Designing a minibinder for a bacterial SCP2 domain protein

The target is a bacterial protein containing an SCP2 sterol-binding domain.

Target sequence: MGEIRIIGELNGLGATLLPIMEQNVDNPDRMKKLRGITGSLTATEKSTGVTITIIFDKGAISLKDGPVEKPSAALWADFETVAAYSSGELNPVVGVITGRIKVRGNILKLLKMATIVRSD

The starting binder has 69 residues, with two helices joined by a long loop: SFFYTIEEQEMLWDRLQELLDELGDEDDEDDEEDNYMDLDSEKYSKDEIRERMADFLIKKIDKLEAKLQ

A model of the two together, with the target as the first chain:
């Protein structure tokens, strides 16, 4: 059984995503693809600047308030866009090329790590 | 060959996911630099971002398809 380790206090973006992440760590099919990953994904909500970092260490997943110095990838999106991705309504490539999601870093790792917040 | 529509990029993304599912995990670190991109809409136009994304998807698909052979 996987569980999400909370580092420090949980901000509003983290609180919104945590229940989804908890469902996913209990899903063996989802975790099969994430278990091999070592890296980190920093996500910033564009209108507020609220930032979290999700840290992956070979199946151990941590959720931290704020950024880290050298994340594997970073993304910027508003809450509506995050919700659309999570629900399966938004193709992430479409989100990036239409400007709804700004990204920097290892794009393949980003796309794999972001599945931890998929609710569909 | 250089400029793919949004629908065509969705098809490229779907193909990449199929290949990743078929070939299993490729979590090695030797792809780090090949996968790095800056897709900042304040720095690059939407056309430039679309081109960079399409180039990435095609390159990755070609690499994975070569592994199937």
């Amino acid at each position: 059984m996987g569980e999400i380790r909370i580092i420090g206090e949980l901000n509003g973006l983290g609180a919104t995503l945590l229940p989804i992440m908890e469902q996913n760590v209990d899903n063996p099919d989802r975790m099969k693809k994430l278990r091999g990953i070592t890296g980190s994904l920093t996500a910033t909500e564009k209108s507020t600047g609220v930032t979290i970092t999700i840290i992956f260490d070979k199946g151990a997943i941590s959720l931290k308030d704020g950024p880290v110095e050298k994340p594997s990838a970073a993304l910027w999106a508003d809450f509506e866009t995050v919700a659309a991705y999570s629900s399966g309504e938004l193709n992430p490539v479409v989100g990036v090329i239409t400007g709804r999601i700004k990204v920097r870093g290892n794009i393949l790792k980003l796309l794999k790590m972001a599945t931890i917040v998929r609710s569909d | 060959s250089f400029f793919y529509t949004i629908e065509e990029q969705e098809m490229l993304w779907d193909r990449l996911q199929e290949l990743l599912d078929e070939l299993g995990d490729e979590d090695d670190e030797d792809d780090e630099e090949d996968n790095y991109m800056d897709l900042d809409s304040e720095k690059y136009s939407k056309d430039e971002i679309r081109e960079r994304m399409a180039d990435f998807l095609i390159k990755k698909i070609d690499k994975l398809e070569a592994k199937l052979q």

The target's site includes a hydrophobic helical patch (P92 to I97), a strand and turn (K102 to N106), and a helix carrying I107, L108, K109, L111 and K112. All structures and binding outcomes here are predictions, with no measured affinities behind them. Each variant changes the parent sequence, meaning the best binder so far.

Problem: Is the D21→K, N35→Y, F56→Y variant predicted to bind more tightly or more loosely than the parent sequence?

Solution: Far more loosely. Binder position 21 loses its salt bridge to target K33. Binder loop residue N35 lies against target N106 and L108 and shares a backbone hydrogen bond with I107, whereas tyrosine only grazes this region. Position 56 keeps its contacts, so the other two changes are likelier culprits.

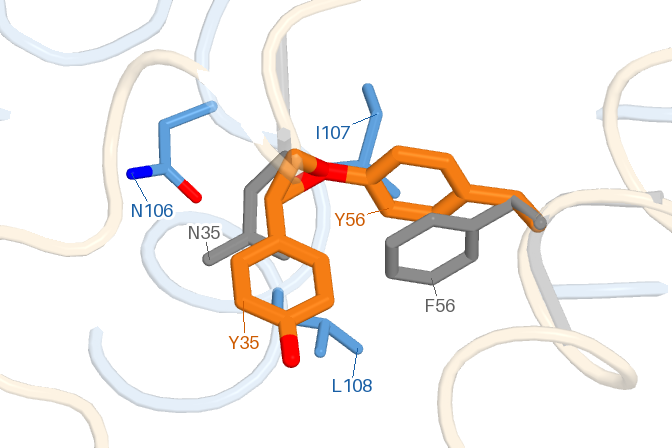
Binder N35→Y and F56→Y near target N106, I107 and L108, with old side chains gray, new ones orange and target residues blue. Each close-up shows one of several predicted models, with close polar atoms joined by dashes; the text goes by what most predictions agree on, which may be fewer bonds.

Problem: Is the D40→I variant a stronger binder in the model?

Solution: No, it is predicted to be equivalent. The binder loop trades a salt bridge to target K102 for packing on R104, suggesting that this charge pair is dispensable.

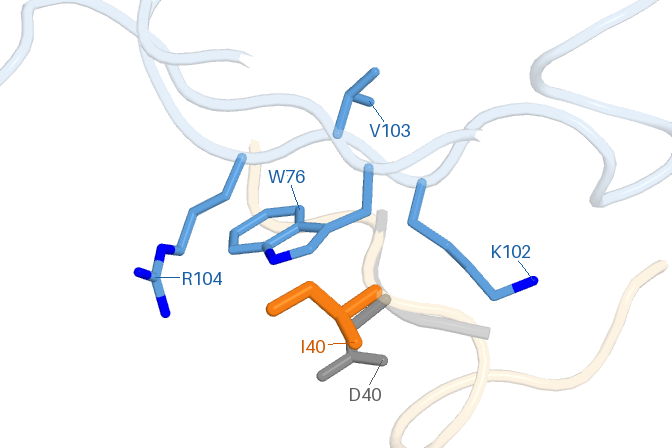
Binder D40→I near target K102, V103 and R104.

Problem: How does the Q9→K, D27→E, E32→F variant fare?

Solution: It is predicted to fare worse. Binder positions 9 and 27 still touch target I97 and G36, respectively. Phenylalanine cannot replace binder E32's hydrogen bond to target N106 and finds no steady partner, which may explain the decline.

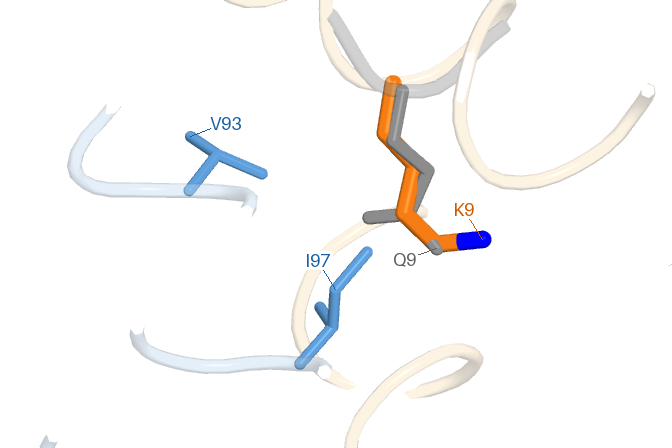
Binder Q9→K near target V93 and I97.

Problem: If the parent sequence acquires E32→K, N35→K and E42→R, which way does predicted binding move?

Solution: Sharply downward. Both new lysines lose hold of the target around N106, and binder R42 sits near the like charge of target R104. Binder M37's backbone bond to target G105 also goes. Added positive charge probably suits this basic surface poorly.

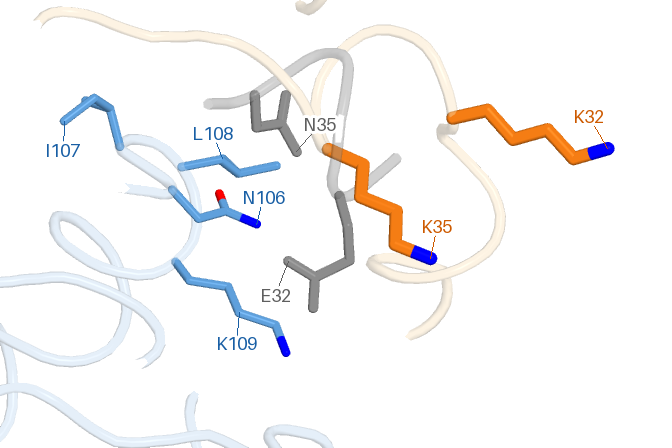
Binder N35→K and E32→K near target N106, I107, L108 and K109.

Problem: Does K46→A belong under stronger, weaker or unchanged predicted binding?

Solution: Weaker. In the binder's second helix, K46 hydrogen-bonds to the backbone of target T98, which alanine cannot do. Binder M53 and L57 also leave target V93, so the helix may sit less snugly.

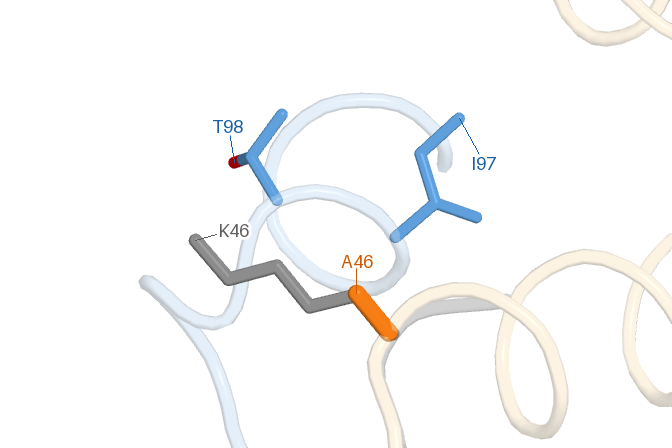
Binder K46→A near target I97 and T98.

Problem: Is D27→E worth making?

Solution: Not for binding, as no change is expected. The longer binder loop residue shifts from target G36 to I37 and K109. This suggests that D27→E contributes little to the earlier triple variant's decline.

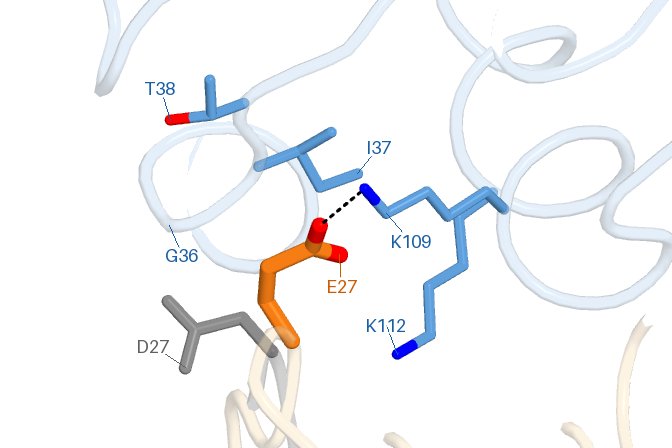
Binder D27→E near target G36, I37 and K109.

Problem: Does the E29→I variant bind more tightly or more loosely in the model?

Solution: More tightly, by prediction. Binder E29 has no steady partner, whereas isoleucine packs against target L108, K109 and K112, and its backbone bonds to N106. Covering leucine and the hydrocarbon stems of two lysines plausibly anchors the loop. This variant becomes the parent sequence.

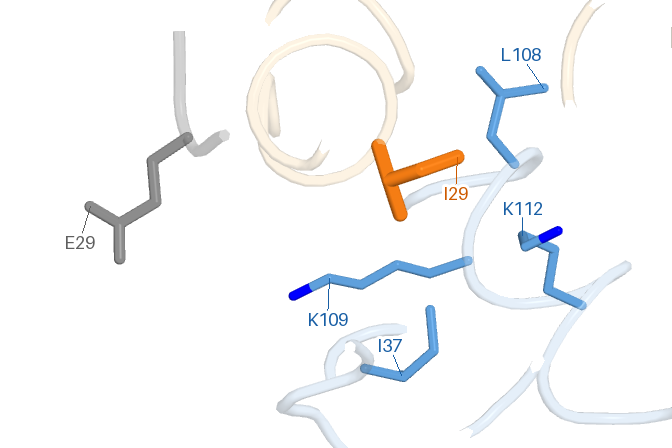
Binder E29→I near target L108, K109 and K112, with the old binder laid onto the new pose.

Problem: Is the M37→Q, L39→F, I49→K variant a stronger binder in the model?

Solution: No, it is predicted to be weaker. Binder positions 37 and 39 keep their backbone bonds to target G105 and V103, while position 49 moves from target V96 to I97. Making positions 37 and 49 polar beside hydrophobic residues may be the cost.

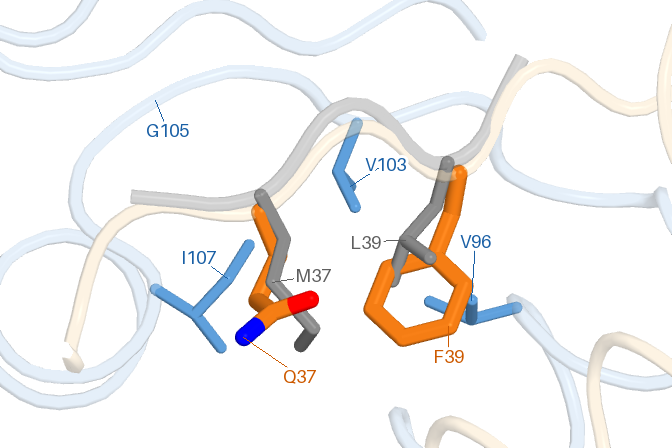
Binder L39→F and M37→Q near target V96, V103, G105 and I107.

Problem: How does the E26→Y, E32→L, D38→N variant fare?

Solution: It is predicted to fare far worse, with no reliable placement on the target. In the parent sequence, binder E26 and E32 form salt bridges with target K58 and K109, and binder D38 rests on target R104. Removing three acids together may undermine the loop's attraction to these basic residues.

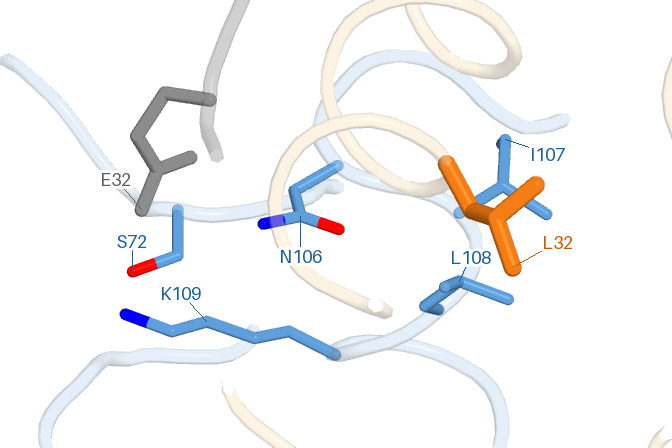
Binder E32→L near target N106, L108 and K109, with the variant laid onto the earlier design's pose.

Problem: If the parent sequence acquires only L39→F, which way does predicted binding move?

Solution: It probably stays flat. The binder's phenylalanine keeps leucine's contacts with target V96 and V103 and also reaches I107. The ring is tolerated, pointing to M37→Q, I49→K or the combination in the earlier loss.

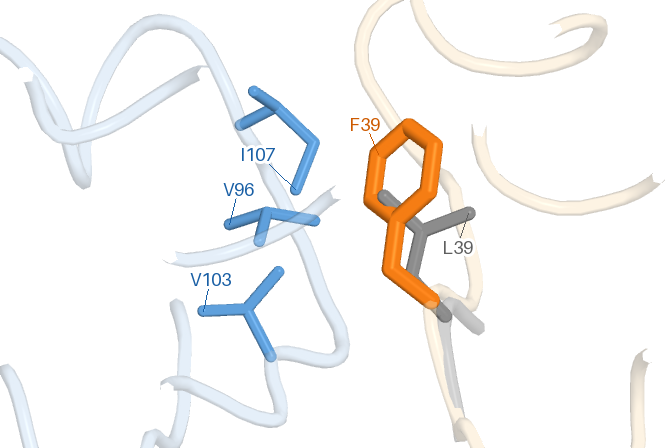
Binder L39→F near target V96, V103 and I107.

Problem: Does L39→V belong under stronger, weaker or unchanged predicted binding?

Solution: Weaker. The binder's valine still touches target V96 and V103 and keeps the backbone bond, so the contacts alone do not explain this. It may fill the space less well than leucine or phenylalanine.

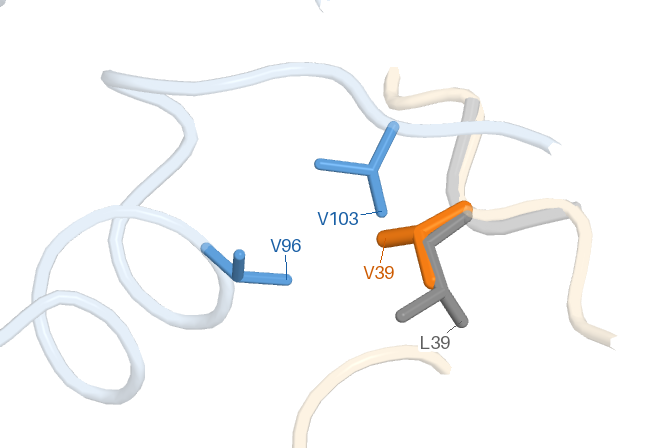
Binder L39→V near target V96 and V103.

Problem: Is D14→I worth making?

Solution: No change in binding is expected. In the binder's first helix, D14 merely brushes target N91, and isoleucine finds nothing steady to pack against.

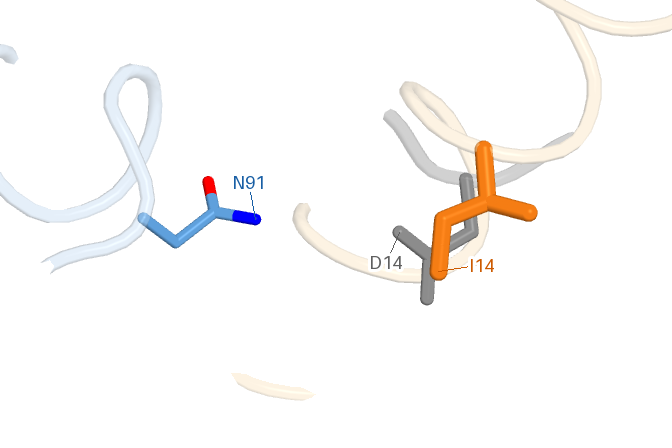
Binder D14→I near target N91.

Problem: With I29 now in the binder, is the D40→I variant predicted to bind more tightly or more loosely?

Solution: Neither. The salt bridge to target K102 again goes at no apparent cost, and the isoleucine now rests on target W76.

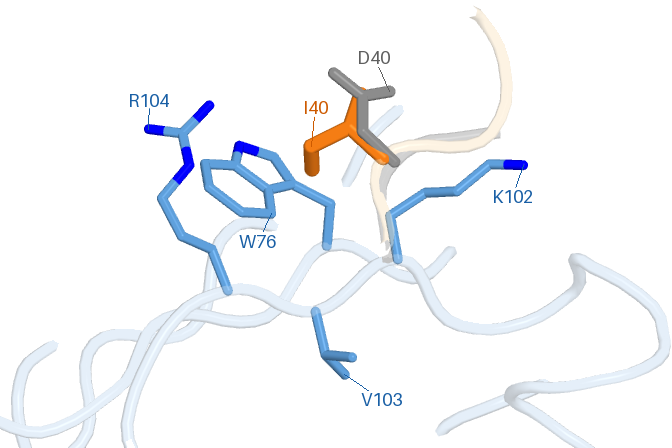
Binder D40→I near target W76, K102 and R104.

Problem: Is the I6→E, W13→Y, I49→R variant a stronger binder in the model?

Solution: Yes, it is predicted to be stronger. Binder E6 keeps target V94 but leaves I97. Binder Y13 retains tryptophan's packing on target P92, V93 and L111 and adds N91. Binder R49 packs on target I97 and hydrogen-bonds to the V96 and I97 backbones, which lysine at this position does not. Binder Q17 also gains hydrogen bonds to target K33 and the L111 backbone. No single change can take the credit, and all three enter the parent sequence.

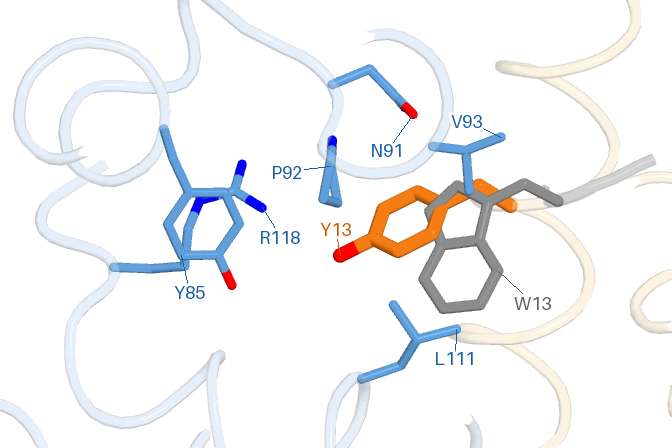
Binder W13→Y near target N91, P92, V93 and L111.

Problem: How does the K46→V variant fare?

Solution: It is predicted to fare about equally. Binder K46 now only packs on target I97, which valine just skims. Unlike the earlier alanine change, this removes no hydrogen bond, perhaps explaining the difference.

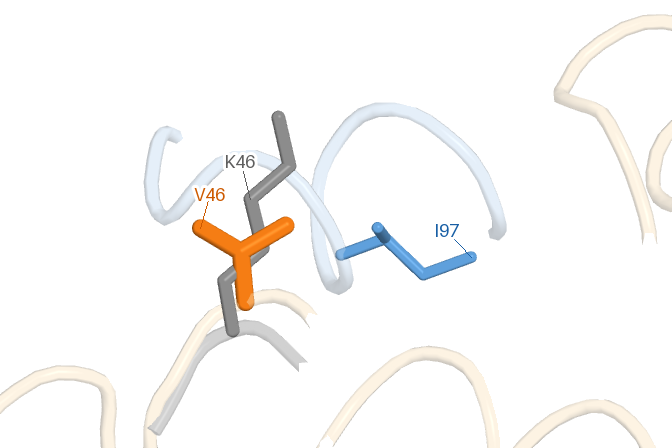
Binder K46→V near target I97.

Problem: If the parent sequence acquires Y13→Q, L20→W and Y36→H, which way does predicted binding move?

Solution: Most likely downward. Binder Q13 keeps only target V93 of the ring's partners, and binder Q17 loses both hydrogen bonds. Binder W20 and H36 retain their predecessors' contacts, making the missing ring at 13 the leading suspect.

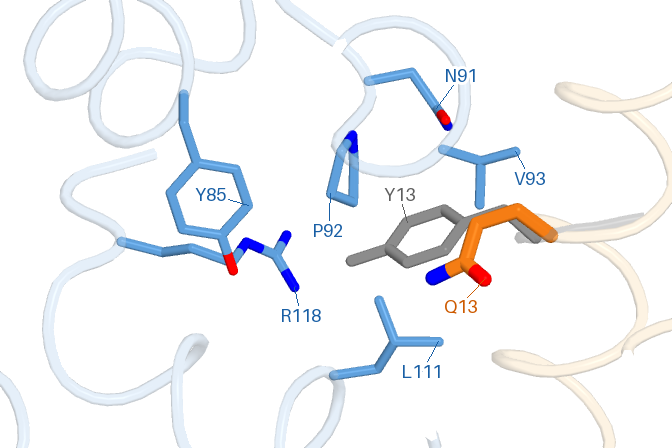
Binder Y13→Q near target N91, P92, V93 and L111.

Problem: Does the E6→I, N35→W, S41→N variant belong under stronger, weaker or unchanged predicted binding?

Solution: Much weaker. Binder I6 regains target I97, and binder N41 bonds to the target's G99 backbone. However, binder W35 loses asparagine's hydrogen bond and packing with target N106, despite keeping the backbone bond to I107, and binder Q17's bonds disappear. Every variant replacing N35 falls steeply, though each carries other changes.

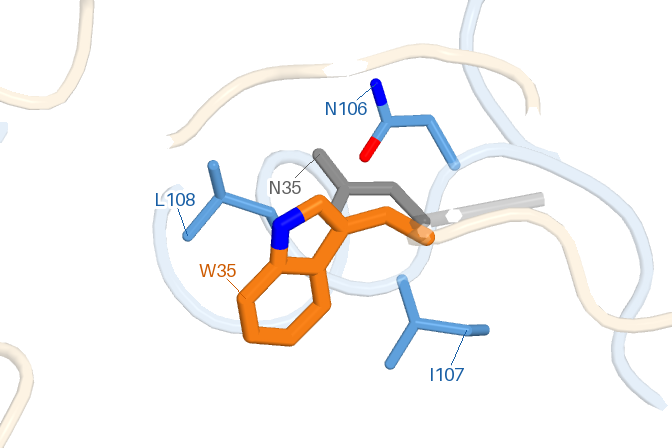
Binder N35→W near target N106, I107 and L108.

The best design combines E29→I with I6→E, W13→Y and I49→R. It has a confidently modelled interface and is predicted to bind far better than the start.

Final sequence: SFFYTEEEQEMLYDRLQELLDELGDEDDIDDEEDNYMDLDSEKYSKDERRERMADFLIKKIDKLEAKLQ

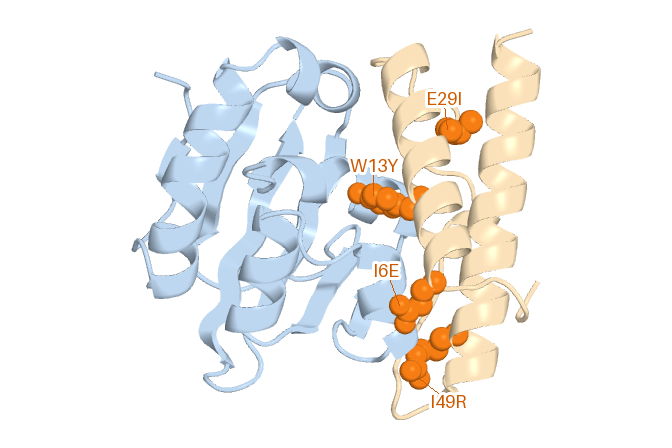
The final complex, with the target pale blue, the binder pale orange and side chains that differ from the start as orange spheres.

The predictions favor a binder loop that follows target V103 to I107 through backbone bonds from binder positions 35, 37 and 39. They favor isoleucine at binder position 29 against target L108, leucine or phenylalanine at 39 and, less certainly, asparagine at 35. In the binder's helices, the favored combination has an aromatic ring at 13 against target P92, V93 and L111, and arginine at 49 reaching the target backbone, while M53, F56 and L57 supply hydrophobic packing. Binder positions 14, 27 and 40 tolerate the changes tried. The predictions argue against valine at 39, removing K46 while it supplies a hydrogen bond, and stripping several acids from the loop or adding positive charges there, where it faces the target's lysines and arginines.